# Nanobody side chains at the surface of a YCII-related domain

The target was a YCII-related domain-containing protein from Bacillales. Its site comprised two helices, their adjoining loops and a little of one strand, mixing acidic side chains with nonpolar surface.

Target sequence: MKTYVAFLSMLDEEKSAQFRGEHLAYLEQMNKDGHIFAYGRFQDGSGGMVIYQAETLDEAKGYATADPFIKKGARKLDIKEWAMTPGAVQ

Starting nanobody: DVQLVESGGGLVQPGGSLRLSCAASGFTVSSYSMGWFRQAPGKEREFIGAIMRSGITTYYEVSEKGRFTISRDNSKNTLYLQMNSLRPEDTAVYYCAATIILGGFRRESYWGQGTLVTVSS

Here is the predicted structure of the unmutated complex.
Amino acid sequence: MKTYVAFLSMLDEEKSAQFRGEHLAYLEQMNKDGHIFAYGRFQDGSGGMVIYQAETLDEAKGYATADPFIKKGARKLDIKEWAMTPGAVQ
Amino acid sequence: DVQLVESGGGLVQPGGSLRLSCAASGFTVSSYSMGWFRQAPGKEREFIGAIMRSGITTYYEVSEKGRFTISRDNSKNTLYLQMNSLRPEDTAVYYCAATIILGGFRRESYWGQGTLVTVSS
């Protein structure tokens, strides 16, 4: 199981507003299925980030490209494998 | 114990079709996200697609991969991969996998042993 960071950079503010509900519902379902480590928006409005857990880059890309924000062209996808070192977690 | 067993692989001519099965035991196929992967000799394991608990499917290359369809049959506790218009490049060992949440923050991938698909004239 590897960690992948998906950056969702703003492309279209109107589409982002239009599809935000579907985007959040998609992320909630993916999280319940065990595919998400964390997600959130950047407070400066430049976009957001979704951290996926997957076995391969292709798997993570499949999840990220199925996101309504990416499918509808509201955000630009950049995705990278992240050699995550966990912080001080108990 | 969680166990996944793939079947249905074999030799098929280009343009042919195969349906692979993944029989699950130790859990209900609708309780977890499940997926199909493949690995050709000398290559990295490749994601084909997944079916979520809700029944929604996600594929790596949806329009390009319209040849493959994932489904499940809850009454038989089995996941399927329908493969159509097969090409020699589809020759690989095909694996099913489940993402099992073990409690708290723990999750693991469980894999079948794989079934070989050979596409050759």
């Amino acid at each position: 199981m590897k960690t992948y960071v998906a950056f969702l950079s703003m492309l279209d503010e109107e589409k982002s507003a239009q599809f935000r509900g579907e985007h959040l519902a998609y992320l909630e379902q993916m999280n319940k299925d065990g595919h998400i480590f964390a997600y959130g928006r950047f407070q400066d409005g430049s976009g957001g980030m979704v951290i996926y857990q997957a076995e391969t880059l292709d798997e993570a890309k499949g999840y990220a490209t199925a996101d309504p924000f990416i499918k509808k062209g509201a955000r630009k996808l950049d995705i990278k494998e992240w050699a995550m070192t966990p912080g001080a977690v108990q | 114990d969680v166990q996944l067993v793939e079947s249905g692989g074999g030799l098929v001519q280009p343009g042919g079709s195969l349906r692979l099965s993944c029989a699950a035991s130790g859990f209900t196929v609708s309780s977890y996200s499940m997926g199909w992967f493949r690995q050709a000799p000398g290559k990295e394991r490749e994601f084909i697609g997944a079916i979520m608990r809700s029944g929604i499917t996600t594929y790596y290359e949806v329009s390009e991969k319209g040849r493959f369809t994932i489904s499940r049959d809850n009454s038989k506790n089995t996941l399927y991969l329908q493969m159509n218009s097969l090409r020699p490049e589809d020759t690989a060992v095909y694996y099913c996998a489940a993402t099992i949440i073990l409690g708290g923050f723990r999750r693991e991938s469980y894999w079948g042993q794989g079934t070989l698909v050979t596409v050759s004239s």

All structures and outcomes were computed rather than measured, with each change judged by how a prediction model rated the interface. Numbering is sequential along each chain and follows no antibody scheme. Every mutation was in the binder, and each step began from the template, the best design up to that point.

## CDR1, CDR2 and the loop around target His35

The first step was Ser33→Tyr/Met52→Thr/Tyr59→Leu. Binder Ser33 had rested on target Asp33 and hydrogen-bonded to target His35. Met52 had covered both, along with target Met30 and Tyr63, while Tyr59 grazed target Gly62. A large predicted loss left the template unchanged. The variant could not be placed reliably, though tyrosine may have overfilled the serine's space.

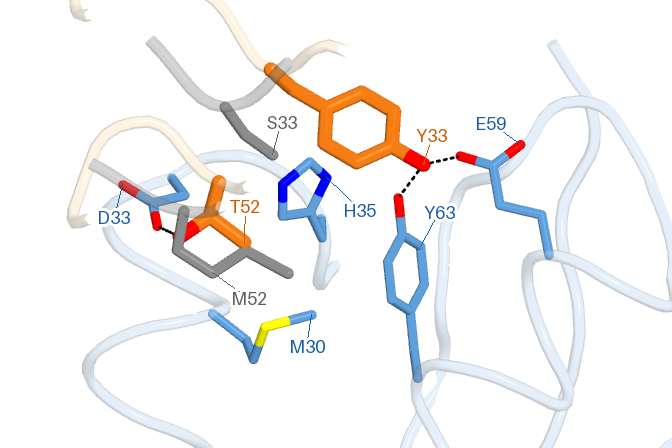
Ser33→Tyr and Met52→Thr are shown with old side chains gray, new ones orange, and target residues, including Asp33 and His35, blue. In every panel, a dashed line is a polar contact in that particular model; the discussion ignores those that don't recur across predictions.

Ser33→Thr/Arg53→Asp/Arg107→Asp altered the same serine and two arginines. Arg53 had formed a salt bridge with target Asp33, and Arg107 in CDR3 had hydrogen-bonded to the target backbone at Gly34 and Ile36. The combination was expected to reduce affinity and was dropped. No dependable pose emerged, but aspartates would plausibly be unwelcome beside carboxylates and backbone carbonyls.

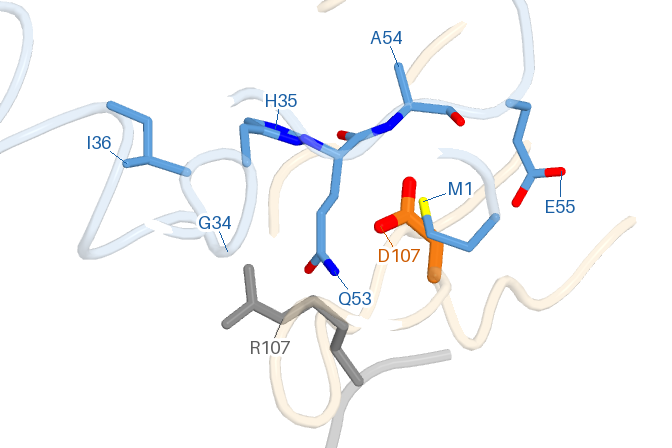
Arg107→Asp is overlaid on the template's pose near target Gly34, Ile36 and Gln53.

Arg53→Phe/Arg107→Tyr put aromatic rings in place of those two polar contacts. The modelled interface deteriorated sharply, and the template stood. With the binding geometry uncertain, one could only infer that rigid rings substituted poorly for flexible hydrogen-bond donors.

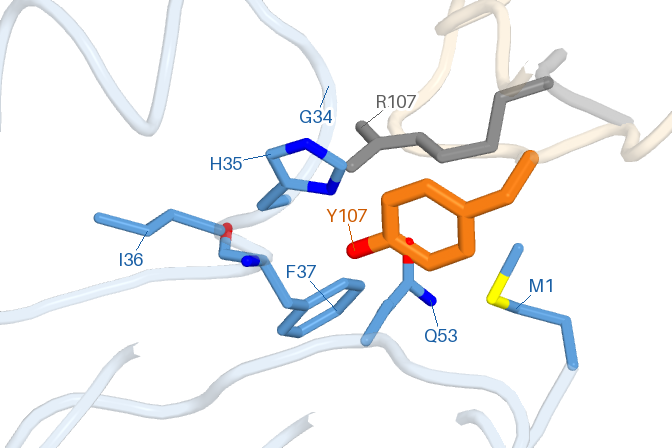
Arg107→Tyr is superimposed on the template's pose beside target Gly34, Ile36 and Gln53.

Ser33→Asn/Met52→Asn introduced amides at two positions that had touched target Asp33 and His35. The pair brought a large predicted loss and was discarded. There was no trustworthy pose, but enclosed amides need well-placed partners, which these may have lacked.

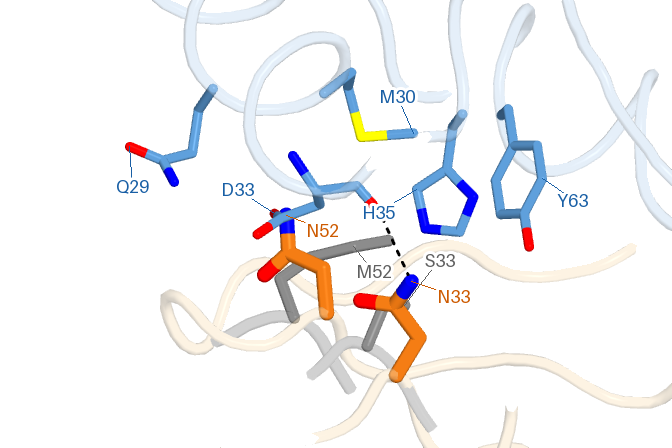
Ser33→Asn and Met52→Asn appear with target Met30, Asp33, His35 and Tyr63.

Ser33→Asn/Ser54→Gln repeated the change opposite target His35 and lengthened a serine that had skimmed target Gln29. This too was expected to reduce affinity greatly, and it was rejected without a clear pose. Suspicion fell on binder position 33, since Ser54 had contributed little contact.

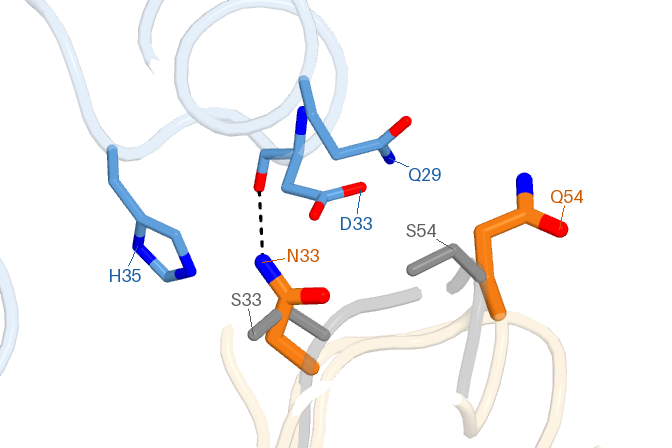
Ser33→Asn and Ser54→Gln are drawn with target Gln29, Asp33 and His35.

Met52→Leu/Thr57→Lys/Arg106→Gly changed the methionine lying against target Met30 and Tyr63, plus two residues without steady target contacts. The predicted loss was large, so none was kept. No reliable complex was available to explain it or to single out a mutation.

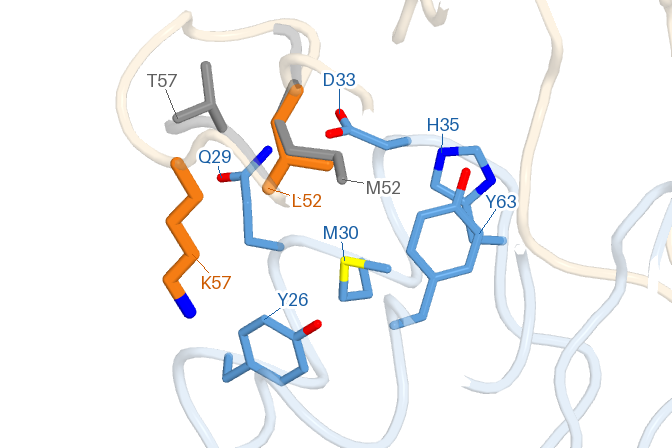
Met52→Leu and Thr57→Lys are laid onto the template's pose near target Met30, His35 and Tyr63.

## CDR3 between target Gly34 and Glu59

In Ile101→Thr/Ser109→Arg, the original isoleucine had leaned on target Gly34 and the serine had hydrogen-bonded to target Glu55. The modelled interface improved, and this variant became the template. Arg109 formed a salt bridge with target Glu59 and lay against target Met1, while Thr101 only brushed the loop. Binder Thr58 also traded target Gly62 for Ala66. The new charge pair was the likeliest benefit, although neither mutation was tested alone.

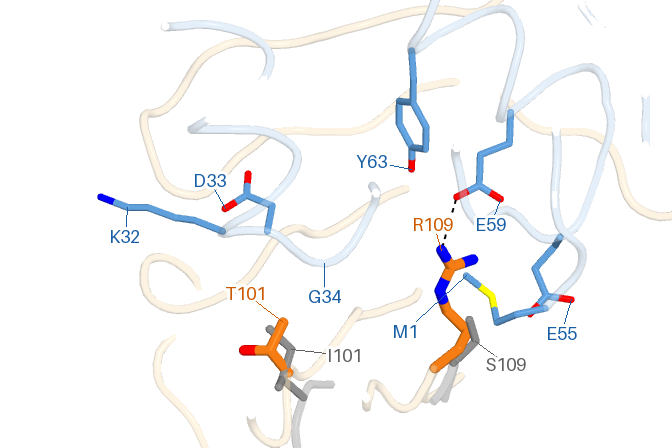
Ile101→Thr and Ser109→Arg are shown among target Met1, Gly34, Glu55 and Glu59.

Phe105→Asn/Arg107→Ser replaced a ring that had grazed target Phe37 and the arginine that had bonded to target Gly34 and Gln53. A predicted gain carried both into the template. Asn105 made no steady contact, Ser107 made only faint ones, and binder Met52 picked up target Gln29. These contacts hardly explained the gain, though removing a poorly buried hydrophobic ring may have helped.

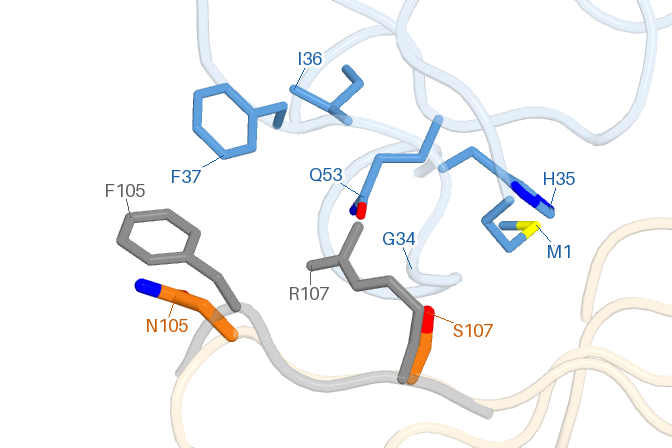
Phe105→Asn and Arg107→Ser appear beside target Gly34, Phe37 and Gln53.

Met52→Ala/Ser107→Thr trimmed the broadly packed methionine and enlarged a serine lightly touching target Met1 and Gly34. Predicted affinity was essentially unchanged, and the template was retained. Ala52 scarcely reached the target, Thr107 settled against target Gly34, and binder Tyr60 left target Lys61. Either the methionine's packing was dispensable or the threonine compensated.

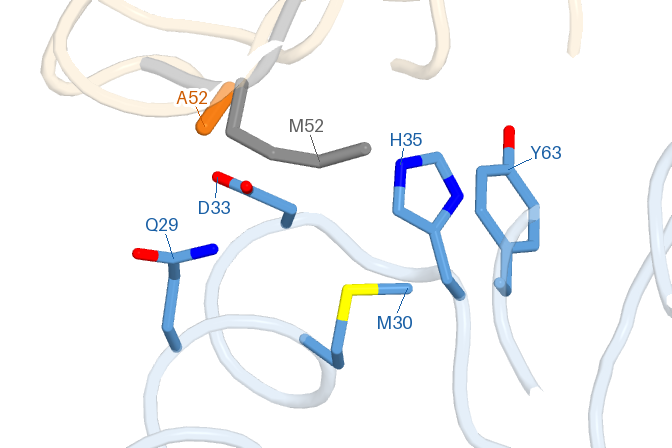
Met52→Ala is drawn with target Gln29, Met30, Asp33, His35 and Tyr63.

Thr101→Asp/Arg109→Met changed the threonine near target Asp33 and the arginine paired with target Glu59. The modelled interface deteriorated greatly, and both were dropped. No firm pose resulted, but removing a salt bridge while adding an acid probably suited this acidic surface badly.

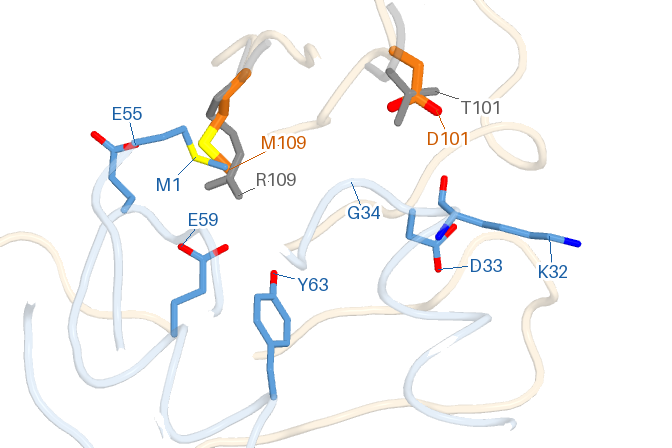
Thr101→Asp and Arg109→Met are overlaid on the template's pose near target Asp33 and Glu59.

## CDR2 along the helix bearing target Gln29

Ser54→Gln alone replaced a serine that by now hydrogen-bonded to target Gln29. It made no appreciable predicted difference and was not adopted. Gln54 merely skimmed that residue, and binder Thr58 lost target Ala66. This tolerance suggested that Ser33→Asn had been the damaging half of the earlier Ser33→Asn/Ser54→Gln pair, although the template had since changed.

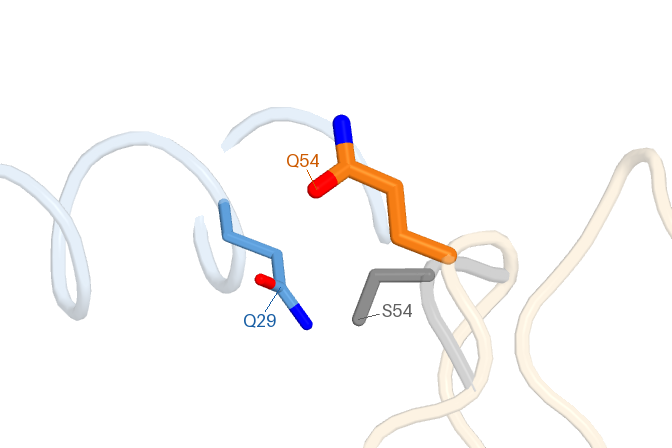
Ser54→Gln is shown opposite target Gln29.

Ala50→Leu/Met52→Tyr added bulk at an alanine just reaching target Tyr63 and at the methionine spanning both target helices. The outcome was a predicted loss, and the template stayed. Leu50 met target His35, Tyr52 kept only target Gln29 and Met30, and the binder framework gained contacts around target Gly62. The larger pair may have displaced the binder, so extra contacts did not ensure a better fit.

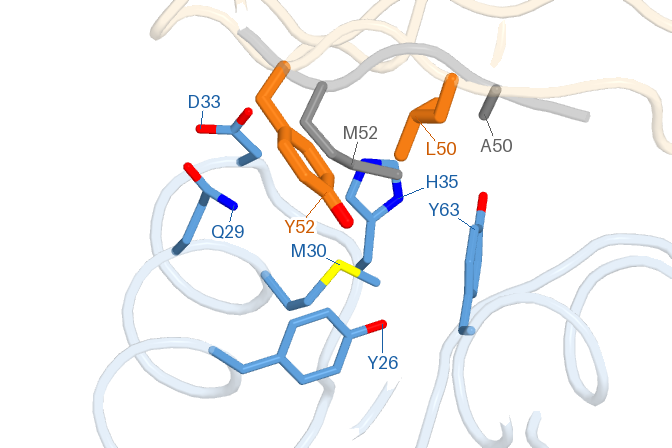
Ala50→Leu and Met52→Tyr appear with target Gln29, Met30, His35 and Tyr63.

Met52→Leu/Arg53→Ser/Ser107→Arg changed that methionine, the arginine bridging to target Asp33, and the serine near target Gly34. Together they were expected to enhance affinity, and all entered the template. Leu52 lay against target Gln29 and Met30. Ser53 hydrogen-bonded to target Gln29 and Asp33, also engaging the latter through its backbone, while binder Ser54 exchanged its hydrogen bond for simple packing. Arg107 regained its bonds to target Gly34 and Gln53. This network plausibly outweighed the lost salt bridge, though credit could not be divided. Leu52 had earlier belonged to a rejected combination, a reminder that a group's outcome need not apply to each member.

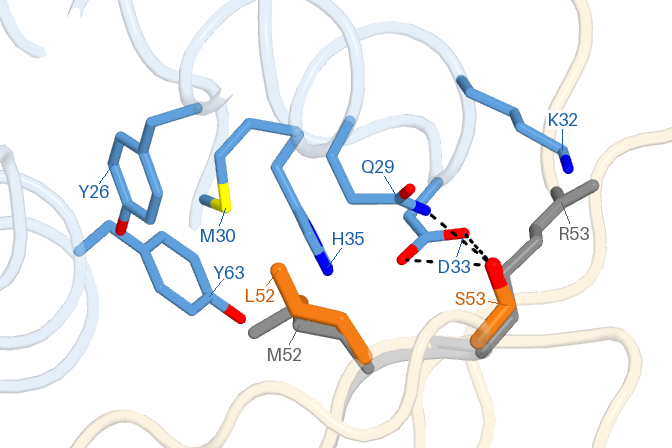
Met52→Leu and Arg53→Ser are drawn beside target Gln29, Met30 and Asp33.

## The central loop and the helix bearing target Tyr63

Ser53→Asp/Thr99→Arg replaced the serine bonded to target Gln29 and Asp33 and a threonine resting on target His35. A large predicted loss ruled the pair out. Placement was uncertain, but the aspartate may have repelled target Asp33, and the arginine may have lacked room.

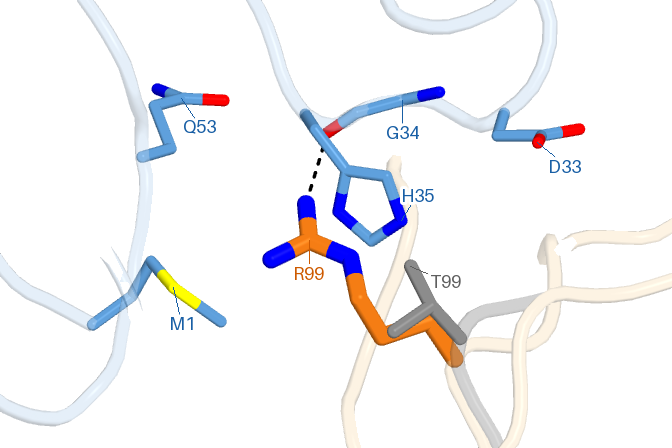
Thr99→Arg is shown near target Asp33, Gly34 and His35.

Ser33→His/Arg107→Trp/Arg109→Lys altered the partners of target His35, Gln53 and Glu59, respectively. The modelled interface deteriorated severely, leaving no credible pose and the same template. Lysine preserved the charge, but its effect could not be separated from possible crowding by the two rings.

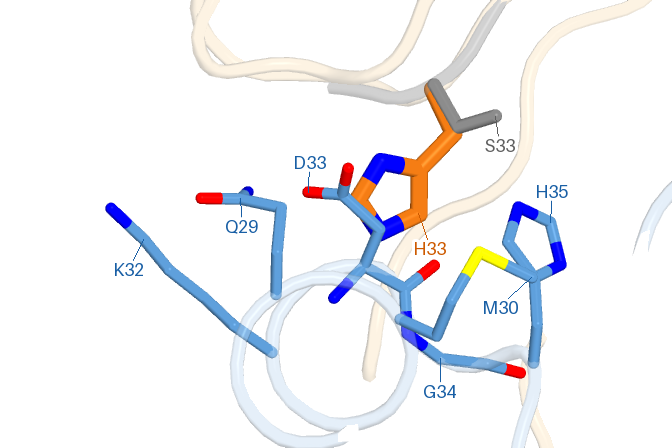
Ser33→His is superimposed on the template's pose beside target Asp33 and His35.

Thr101→Gln/Arg109→Asn exchanged a threonine now packed against target Asp33 and the arginine bridging to target Glu59. The pair was expected to reduce affinity greatly and was set aside. Gln101 bonded to the backbone of target Lys32, and Asn109 to target Glu55. These neutral hydrogen bonds apparently could not replace the charge pair and its packing.

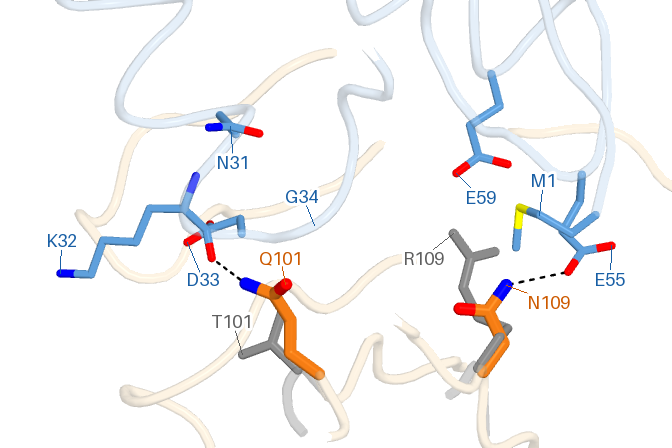
Thr101→Gln and Arg109→Asn appear with target Lys32, Gly34, Glu55 and Glu59.

Thr58→Glu/Arg109→Ser changed the threonine touching target Ala66 and returned the partner of target Glu59 to serine. Another large predicted loss kept the template in place. Although no pose was dependable, the step had again made the binder more negative opposite an acidic helix.

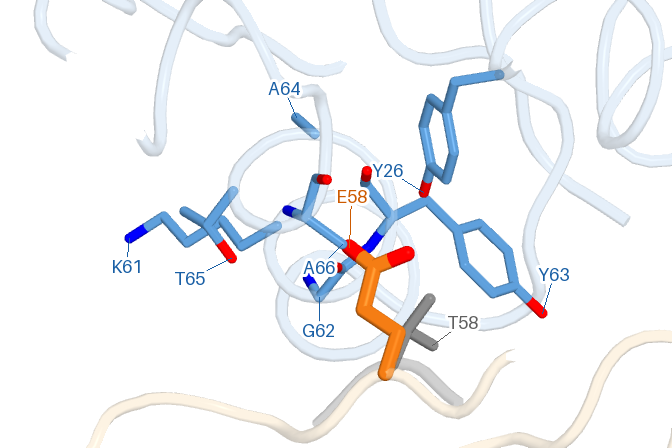
Thr58→Glu is laid onto the template's pose near target Gly62, Tyr63 and Ala66.

Ser53→His/Thr99→Asn revisited the serine linking target Gln29 and Asp33 and the threonine on target His35. The modelled interface deteriorated greatly, and neither was retained. His53 still bonded to target Asp33 but not Gln29, while Asn99 stayed on target His35. Elsewhere, binder Ser54 and Trp111 lost packing and Arg107 lost its bond to target Gln53, suggesting that the changes had loosened the wider interface.

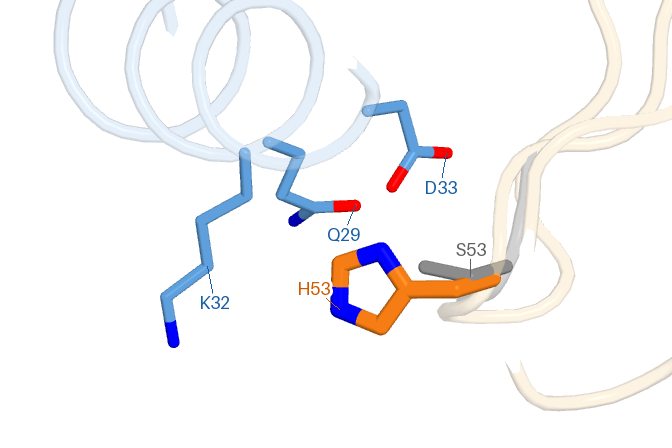
Ser53→His is drawn with target Gln29, Lys32 and Asp33.

Thr58→Leu changed only the CDR2 threonine that had touched target Ala66. It gave a predicted gain and became the template. Leu58 packed against target Tyr63 instead, probably because a longer, nonpolar side chain covered the ring better. Here the gain belonged to a single mutation.

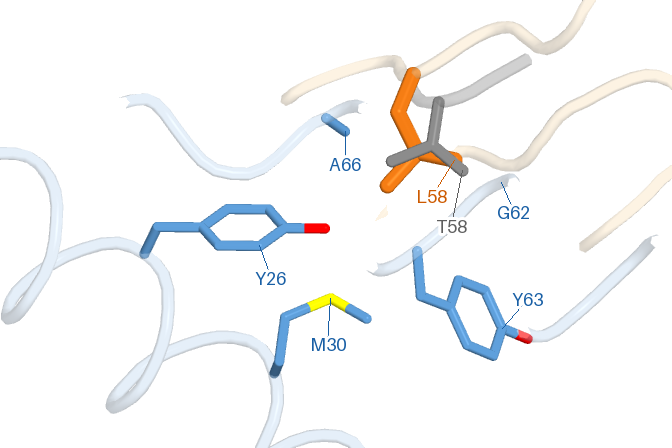
Thr58→Leu is shown near target Met30, Tyr63 and Ala66.

## The assembled interface

That template was the best design overall, with a large predicted gain over the start. It carried Met52→Leu/Arg53→Ser/Thr58→Leu/Ile101→Thr/Phe105→Asn/Ser109→Arg, with Arg107 restored.

Final nanobody: DVQLVESGGGLVQPGGSLRLSCAASGFTVSSYSMGWFRQAPGKEREFIGAILSSGITLYYEVSEKGRFTISRDNSKNTLYLQMNSLRPEDTAVYYCAATITLGGNRRERYWGQGTLVTVSS

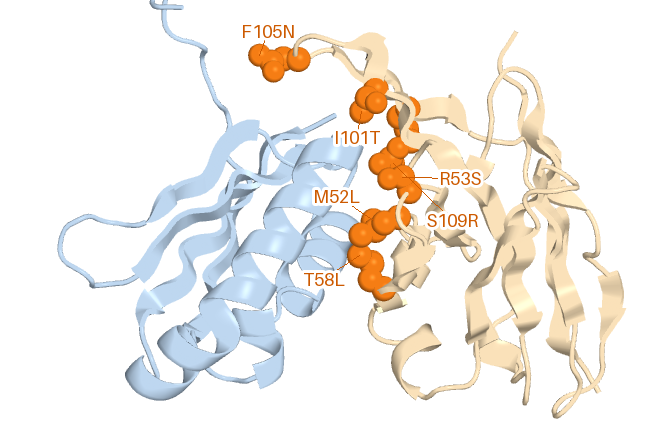
The whole complex shows the target in pale blue and the binder in pale orange, with side chains differing from the start as orange spheres.

The predictions favored arginine at binder position 109, paired with target Glu59, and every step removing it brought a large predicted loss. At the centre they favored small hydroxyl-bearing residues: Ser33 and Thr99 against target His35, and Ser53 and Thr101 against target Asp33. Leucine suited binder position 58 over target Tyr63 and fitted the more tolerant position 52 beside target Met30. Arg107 supplied hydrogen bonds to target Gly34 and Gln53, although serine and threonine were accommodated there. The binder's framework aromatics Phe37, Phe47, Tyr60 and Trp111 covered the target from Glu55 to Tyr63 but were never varied.

The predictions disfavored new acids facing this acidic site, larger residues at binder positions 33 and 99, and aromatic rings at 52, 53 and 107. Because these came from combined mutations, they were recurring patterns, less certain than the isolated predicted gain from Leu58.